Researcher: The target is a Terrabacteria group protein containing a putative pyridoxamine 5'-phosphate oxidase domain: MLEKSTTLTKGLLEIMPDPQPVTIVSVEGNPAHVVNTWSDSVQVIDDQTFLIPAAGMRSIEADVQKKSSPLTIAFGSKKFAGTDGMGRGYHVHATGEFLASGEYFDQMKANFPWLREVLVVHVTDVEQKI

The starting nanobody, numbered sequentially rather than by an antibody scheme, is: QWQLVESGGGLVQAGGSLRLSCTASGFTFSSYNTGWYRQTAGNEREWVAQILAGGSAHYADSVKGRFTISRDNAKNTVYLQMNSLKPEDTAVYYCTANVWIRGTIKPLPYWGQGTPVTVSS

Computed backbone of the complex, before any changes:
């Protein structure tokens, strides 16, 4: 059965440490603004919040800060079983904010010294797609 | 007991190469982010490179294209291959490890004693 939730699910949390591409989409642009990161950079805070170290991501930063644009974030891994064989994938719908200072920033910078800012992801819902 | 032991430093001519190693004991690297910093006298430590527990690698702009970080989990060892060395790379190089942990912010990384690298012109 495909997971649907308003919080981070067990199945999604299981695949996050696998170092797969993560795609982040904002629909403000034409074409839509799309940035990528790695799943093994994601730091889960609680069941509705995770942090992403941002090196670039300036297009979605502008969308988030100036227009409060929602984000769609895609996770996937072929190393975990989905509903039909190997391969599990999720869409996370969320809002975000970018931090350049503060406790989250300082601790994330110590762990990811290459980051420019921290993207704080506030989960709205999680949908398993496969 | 946790230990990080760096080796492989030394004196090398500009344009030359060195490979630094860092071996962990008392813990297993496979779940840790590991990396390298360097320090010259009187200055703060400068970040050089990091490899995440999952294998993603990142580099400071000053070393991109010249340095390569890698990890061998079976040997509990992280490496820094340093090519095309410049006098500006002269420093004491420290390896670090910090824990990737879901749901909790962790203390700053642990440091070894360092391995000195001198690049002569």
């Amino acid at each position: 059965m495909l997971e649907k939730s308003t919080t981070l699910t067990k199945g999604l949390l299981e695949i996050m440490p696998d170092p797969q591409p993560v795609t982040i989409v904002s629909v403000e642009g034409n074409p839509a603004h799309v940035v990528n990161t790695w799943s093994d950079s994601v730091q889960v805070i609680d069941d509705q919040t995770f942090l992403i170290p941002a090196a670039g991501m300036r297009s979605i930063e502008a969308d988030v800060q100036k227009k409060s644009s929602p984000l769609t974030i895609a996770f996937g891994s072929k190393k975990f079983a989905g509903t039909d064989g190997m391969g599990r994938g999720y869409h996370v719908h969320a809002t975000g904010e970018f931090l350049a200072s503060g406790e989250y920033f300082d601790q994330m910078k110590a762990n990811f010294p290459w980051l420019r800012e921290v993207l704080v992801v506030h989960v709205t819902d999680v949908e398993q797609k496969i | 007991q946790w230990q990080l032991v760096e080796s492989g430093g030394g004196l090398v001519q500009a344009g030359g190469s060195l490979r630094l190693s860092c071996t962990a004991s008392g813990f297993t690297f496979s779940s840790y982010n590991t990396g390298w910093y360097r320090q010259t006298a009187g200055n703060e430590r400068e970040w050089v490179a990091q490899i995440l527990a999952g294998g993603s690698a990142h580099y400071a702009d000053s070393v991109k294209g010249r340095f390569t970080i890698s990890r061998d989990n079976a040997k509990n060892t992280v490496y820094l291959q340093m090519n095309s060395l410049k006098p500006e790379d002269t420093a004491v190089y420290y390896c670090t490890a910090n824990v990737w942990i879901r749901g909790t912010i962790k203390p700053l990384p642990y440091w070894g004693q360092g391995t000195p690298v001198t690049v002569s012109s």

Modeller: All structures and binding changes discussed here are computational predictions, not observations.

Researcher: How does the binder fare with N33Q and Q50L together?

Modeller: N33 in CDR1 only grazes target N111 and F112, while Q50 in CDR2 hydrogen-bonds to target W114 and the N111 backbone. The mutant ranks far worse than the start, which remains the running best. No reliable pose emerges. Leucine cannot make glutamine's hydrogen bonds, a plausible cause, though either mutation could contribute.

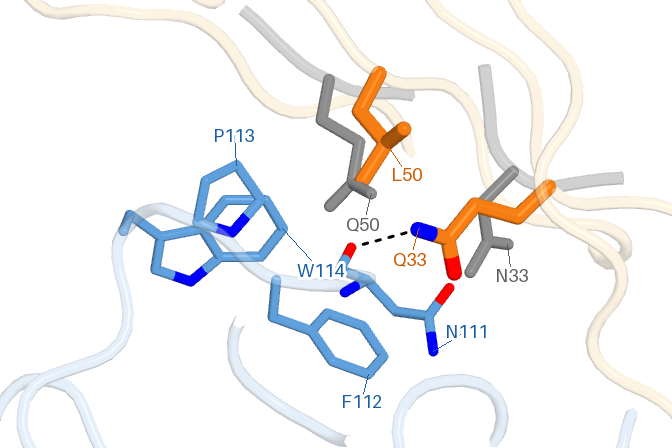
Q50L and N33Q beside target N111, F112, P113 and W114, with old side chains gray, new ones orange and target residues blue. These views use one predicted model apiece and draw its polar contacts as dashes; the discussion ignores those that don't recur across predictions.

Researcher: What about H58M in CDR2?

Modeller: H58 rests against target W114. Methionine is predicted to diminish binding sharply, and its placement is uncertain. A flexible chain may be a poor substitute for a flat ring against tryptophan.

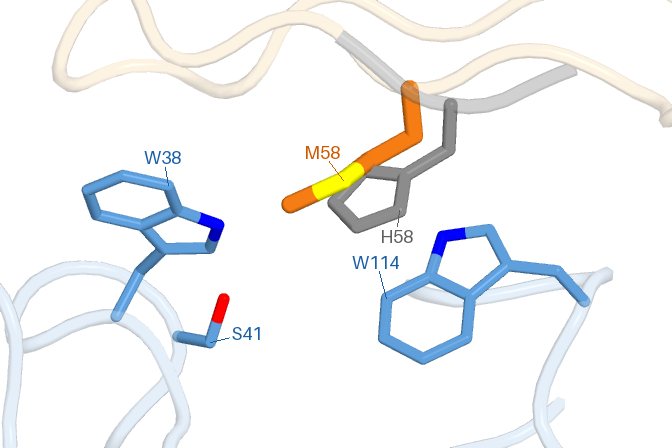
H58M with target W38, S41 and W114.

Researcher: And L52G, in the same loop?

Modeller: L52 lies against target D40, S41 and F112. This mutant ranks far below the running best and has no dependable pose. Removing the side chain probably leaves a gap over F112 and may loosen the loop.

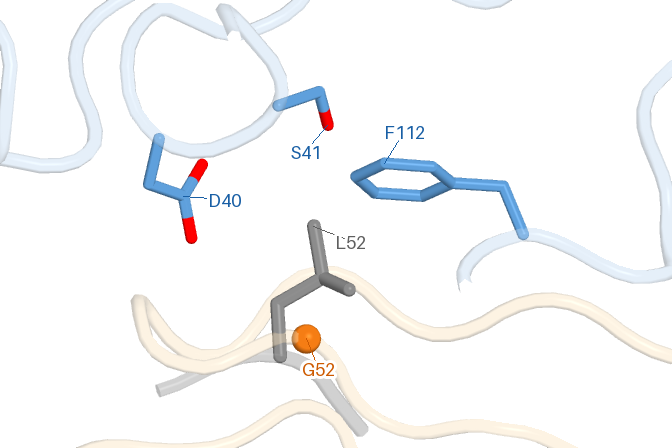
L52G near target D40, S41 and F112.

Researcher: What does N33S do?

Modeller: It shortens the residue that brushes target N111 and F112, and is expected to hurt. The complex becomes uncertain, and such faint original contacts do not explain the loss.

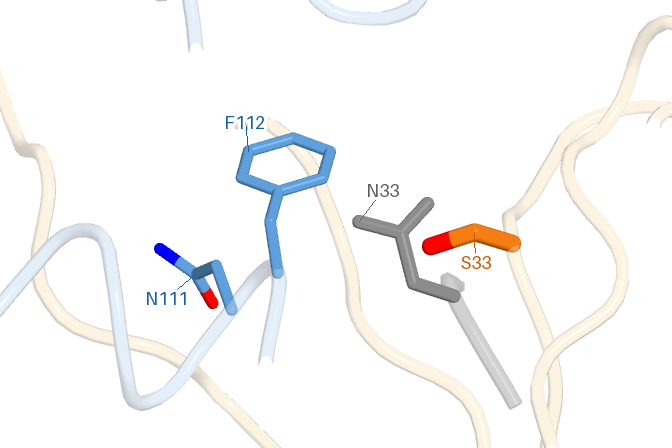
N33S beside target N111 and F112.

Researcher: How about H58S?

Modeller: Serine replaces the ring lying on target W114, and the mutant ranks far worse. There is no trustworthy pose, but serine is probably too small to cover the tryptophan.

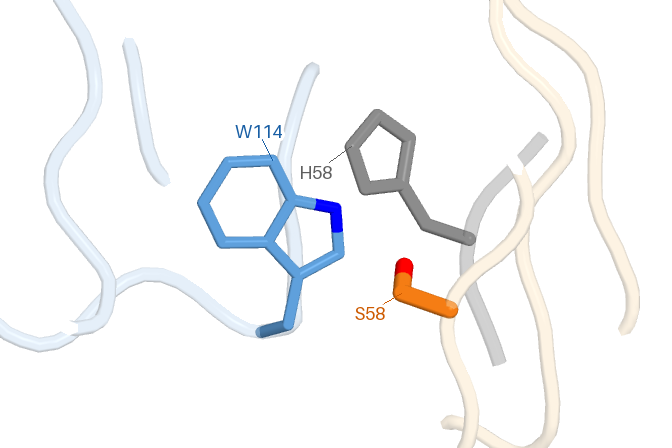
H58S next to target W114.

Researcher: What happens with N33E?

Modeller: Here a negative charge replaces the neutral amide skimming target N111 and F112. It is predicted to diminish binding greatly, leaving no clear bound arrangement. Charge or length may add to the penalty seen with serine, but the contacts do not settle it.

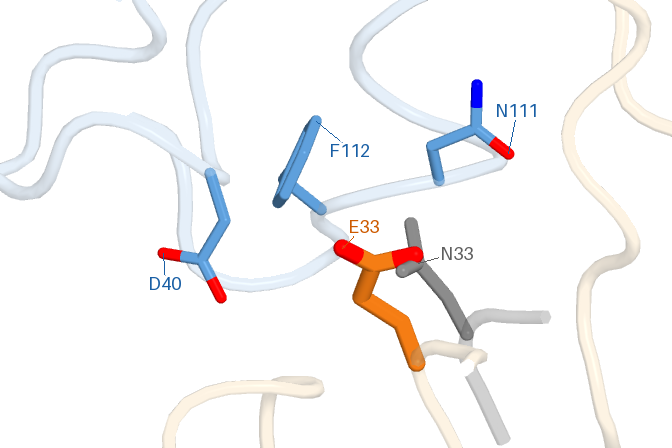
N33E with target D40, N111 and F112.

Researcher: And G54N in CDR2?

Modeller: The G54 backbone hydrogen-bonds to target D40. The mutant ranks about level with the running best and is not kept. The asparagine touches target P19, W38 and D40 and hydrogen-bonds to D40, while binder Q50 gains contact with target P113. However, binder R102 and G103 lose their hold on target V44, so gains and losses may cancel.

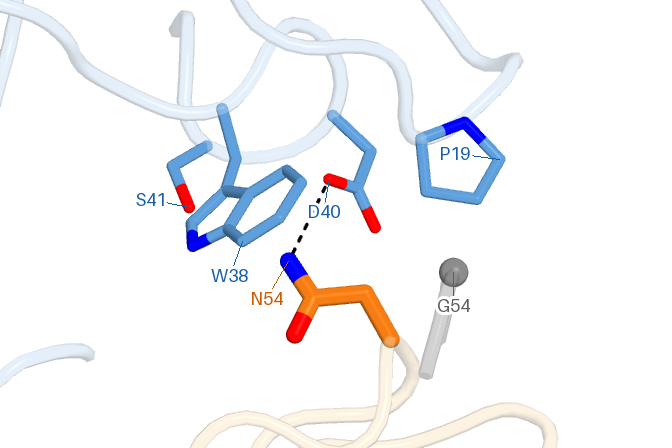
G54N among target P19, W38, D40 and S41.

Researcher: What if Q50Y is combined with N98S?

Modeller: Q50 bonds to target W114 and the N111 backbone, and N98 in CDR3 also hydrogen-bonds to N111. The pair is expected to hurt badly, and the binder cannot be placed with confidence. A bulky tyrosine and a short serine could each disturb these bonds, so their effects cannot be separated.

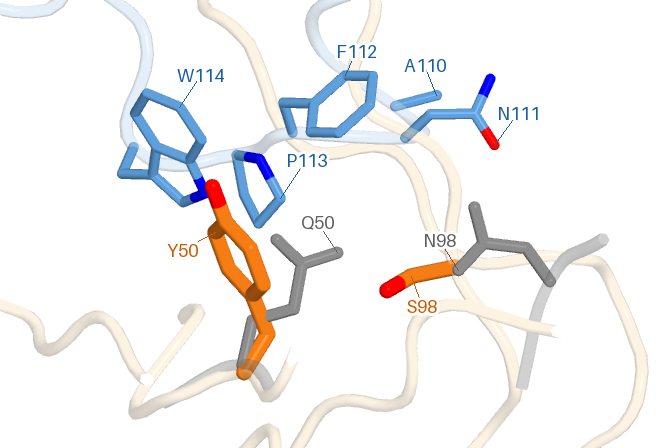
Q50Y and N98S, laid onto the earlier design's pose, with target A110 through W114.

Researcher: How does L52F compare?

Modeller: It puts a ring where leucine meets target D40, S41 and F112, and ranks far worse, without a credible pose. Since glycine also does poorly, this site seems to need a side chain of about leucine's size and shape.

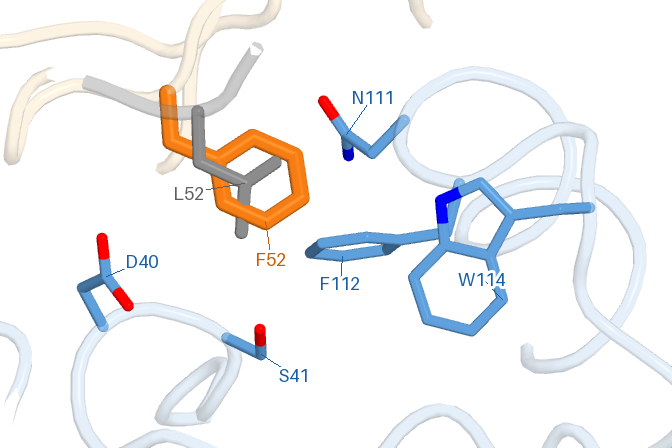
L52F with target D40, S41, N111, F112 and W114.

Researcher: What about N98Y with G103F, both in CDR3?

Modeller: N98 bonds to target N111, and G103 pairs backbone to backbone with target V44. Together the mutations are predicted to diminish binding, and the pose is unresolved. Tyrosine might crowd N111, or phenylalanine might disfavor the loop shape needed for pairing.

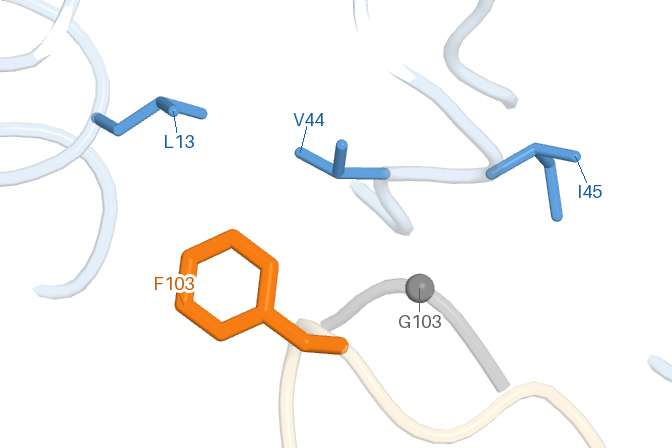
G103F near target L13, V44 and I45.

Researcher: And N98D alone?

Modeller: The amide bonded to target N111 becomes a carboxylate, which is expected to hurt severely. No reliable complex is predicted. Aspartate has nearly the same shape, so its charge or its inability to donate a side-chain hydrogen bond is the likely problem.

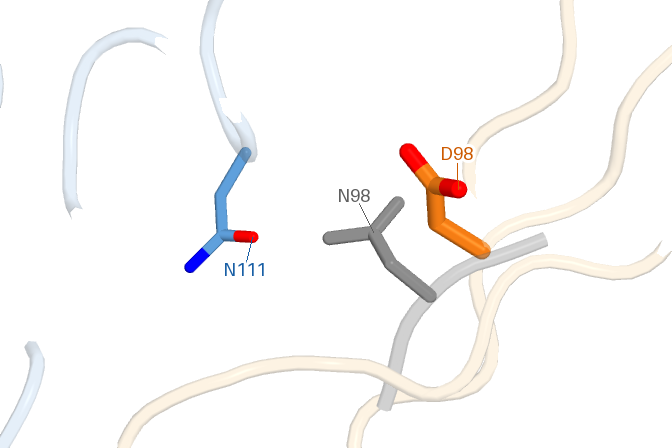
N98D beside target N111.

Researcher: Where does L52N plus H58W land?

Modeller: L52 contacts target D40, S41 and F112, and H58 contacts target W114. The double mutant ranks far worse, with its docking left in doubt. Polarity at binder position 52, bulk at 58, or both could spoil the fit.

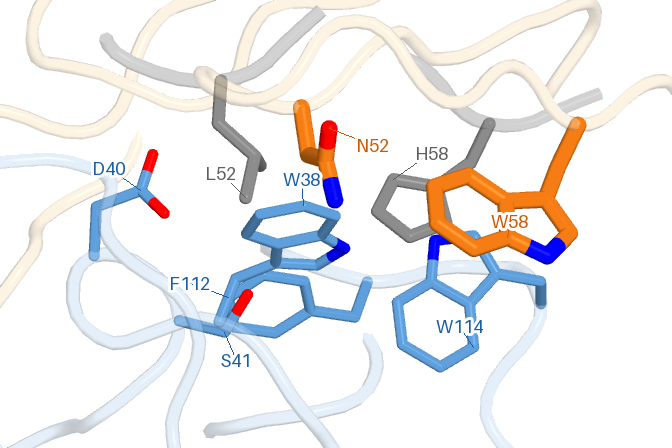
L52N and H58W with target W38, D40, S41, F112 and W114.

Researcher: What does R102I in CDR3 change?

Modeller: R102 leans on target V44. Predicted binding is essentially unchanged, so arginine stays. Isoleucine keeps that contact and adds target P17, while binder S56 loses its packing against target W38. The positive charge appears dispensable.

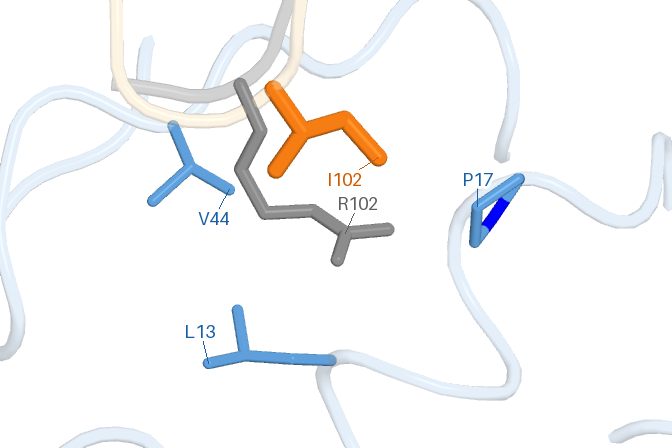
R102I near target L13, P17 and V44.

Researcher: And H58T?

Modeller: Swapping the histidine on target W114 for threonine is predicted to diminish binding strongly. As with methionine and serine, no firm pose results, which suggests that the histidine ring itself matters.

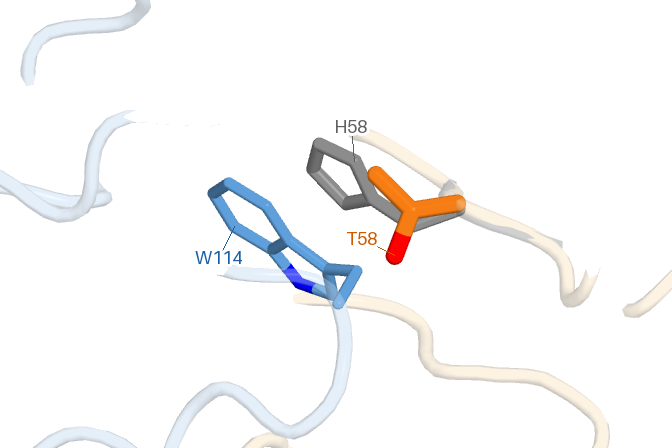
H58T, laid onto the earlier design's pose, beside target W114.

Researcher: How do G54P and I105F do together?

Modeller: G54 has its backbone bond to target D40, and I105 in CDR3 touches target Q107. The mutant ranks better and becomes the running best.

The pose shifts, with P54 against target P19 and W38, and F105 against target L13 and V44. Binder N98 gains a bond to the target's N111 backbone, and binder W100 trades target Q43 for D40. Binder S56 and R102 stop packing against target W38 and V44, respectively. New nonpolar contacts or a stiffer CDR2 may explain the gain, but neither mutation can take the credit alone.

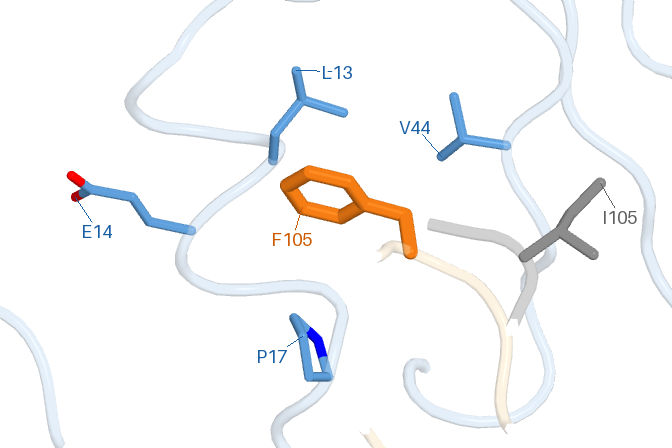
I105F, with the old binder laid onto the new pose, near target L13, E14, P17 and V44.

Researcher: On that background, what does W100Q do?

Modeller: W100 in CDR3 now sits against target P17 and D40. Glutamine is predicted to boost binding greatly and is carried forward. It contacts target M16 and D40 and hydrogen-bonds to the backbone of target S39 and V42. Binder F105 also gains contacts with target S41, Q43 and F112. A slim amide probably satisfies backbone groups that the bulky indole could not, letting the loop settle closer.

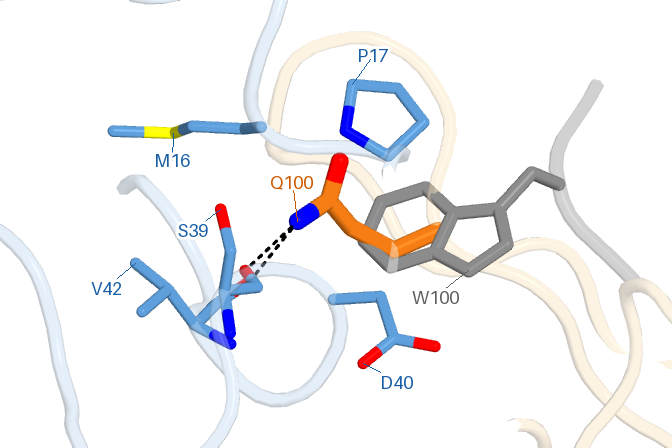
W100Q among target M16, P17, S39, D40 and V42.

Researcher: What about F105I, which restores the starting residue?

Modeller: F105 at this point touches target S41, Q43, N111 and F112. The reversal is expected to help, and this mutant becomes the running best. I105 keeps contact with Q43, N111 and F112, and the backbones of binder I105 and G103 both gain hydrogen bonds to target Q43. With Q100 present, the smaller side chain may let the loop approach that strand. This hints that proline drove the earlier paired gain, though the surroundings have changed since.

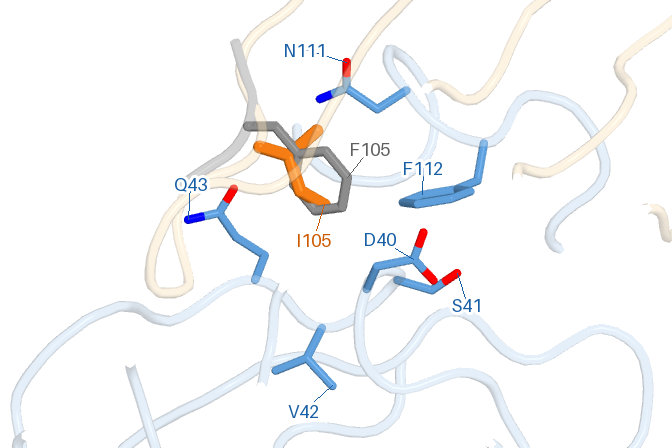
F105I with target D40 through Q43, N111 and F112.

Researcher: And Q50L by itself?

Modeller: Q50 bonds to the target's N111 backbone and both bonds to and rests on W114. The mutant ranks far worse, gives no convincing pose and is dropped. Leucine is similar in size, so the missing hydrogen bonds are the likely cause.

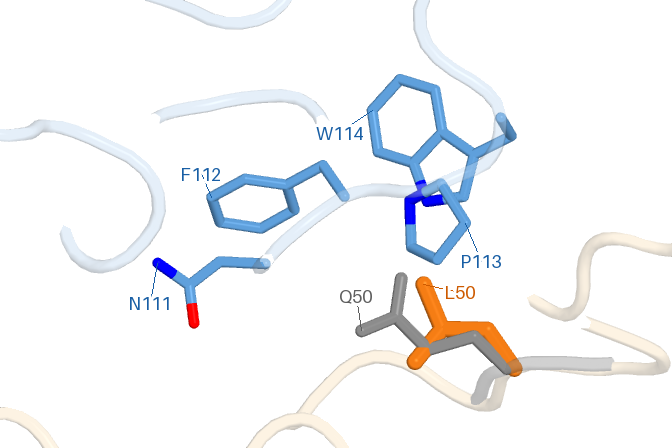
Q50L, laid onto the earlier design's pose, with target N111, F112, P113 and W114.

Researcher: Which design is best overall?

Modeller: The one carrying G54P and W100Q, which ranks far better than the start and has a confidently predicted interface: QWQLVESGGGLVQAGGSLRLSCTASGFTFSSYNTGWYRQTAGNEREWVAQILAPGSAHYADSVKGRFTISRDNAKNTVYLQMNSLKPEDTAVYYCTANVQIRGTIKPLPYWGQGTPVTVSS

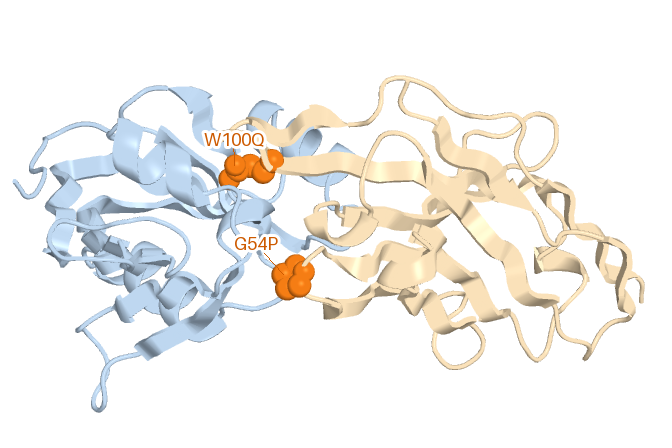
The whole final complex, with the target pale blue, the binder pale orange and side chains that differ from the start as orange spheres.

Researcher: What does this target want from a binder?

Modeller: Along target N111 to W114, the predictions favor close packing combined with neutral amides. Binder framework residue W47 covers P113 and W114, H58 sets its ring against W114, and the medium-sized L52 meets F112. Binder Q50 and N98 supply hydrogen bonds to the N111 backbone, with Q50 also bonding to W114.

Along target W38 to V44, they favor a slim polar side chain at binder position 100, where glutamine reaches the target backbone and gives the largest predicted gain. Binder G103 and I105 offer backbone bonds to the strand at Q43 and V44, with isoleucine preferred over phenylalanine once Q100 is present. Binder P54 fits against target P19 and W38, and binder S56 bonds to W38. Positions 54 and 102 of the binder tolerate some variation.

The predictions argue against losing the binder's hydrogen bonding at 50, putting glycine or phenylalanine at 52, removing the ring at 58, placing an acid at 98 or keeping a bulky tryptophan at 100. They also favor leaving binder N33 alone, although its light contacts do not show why.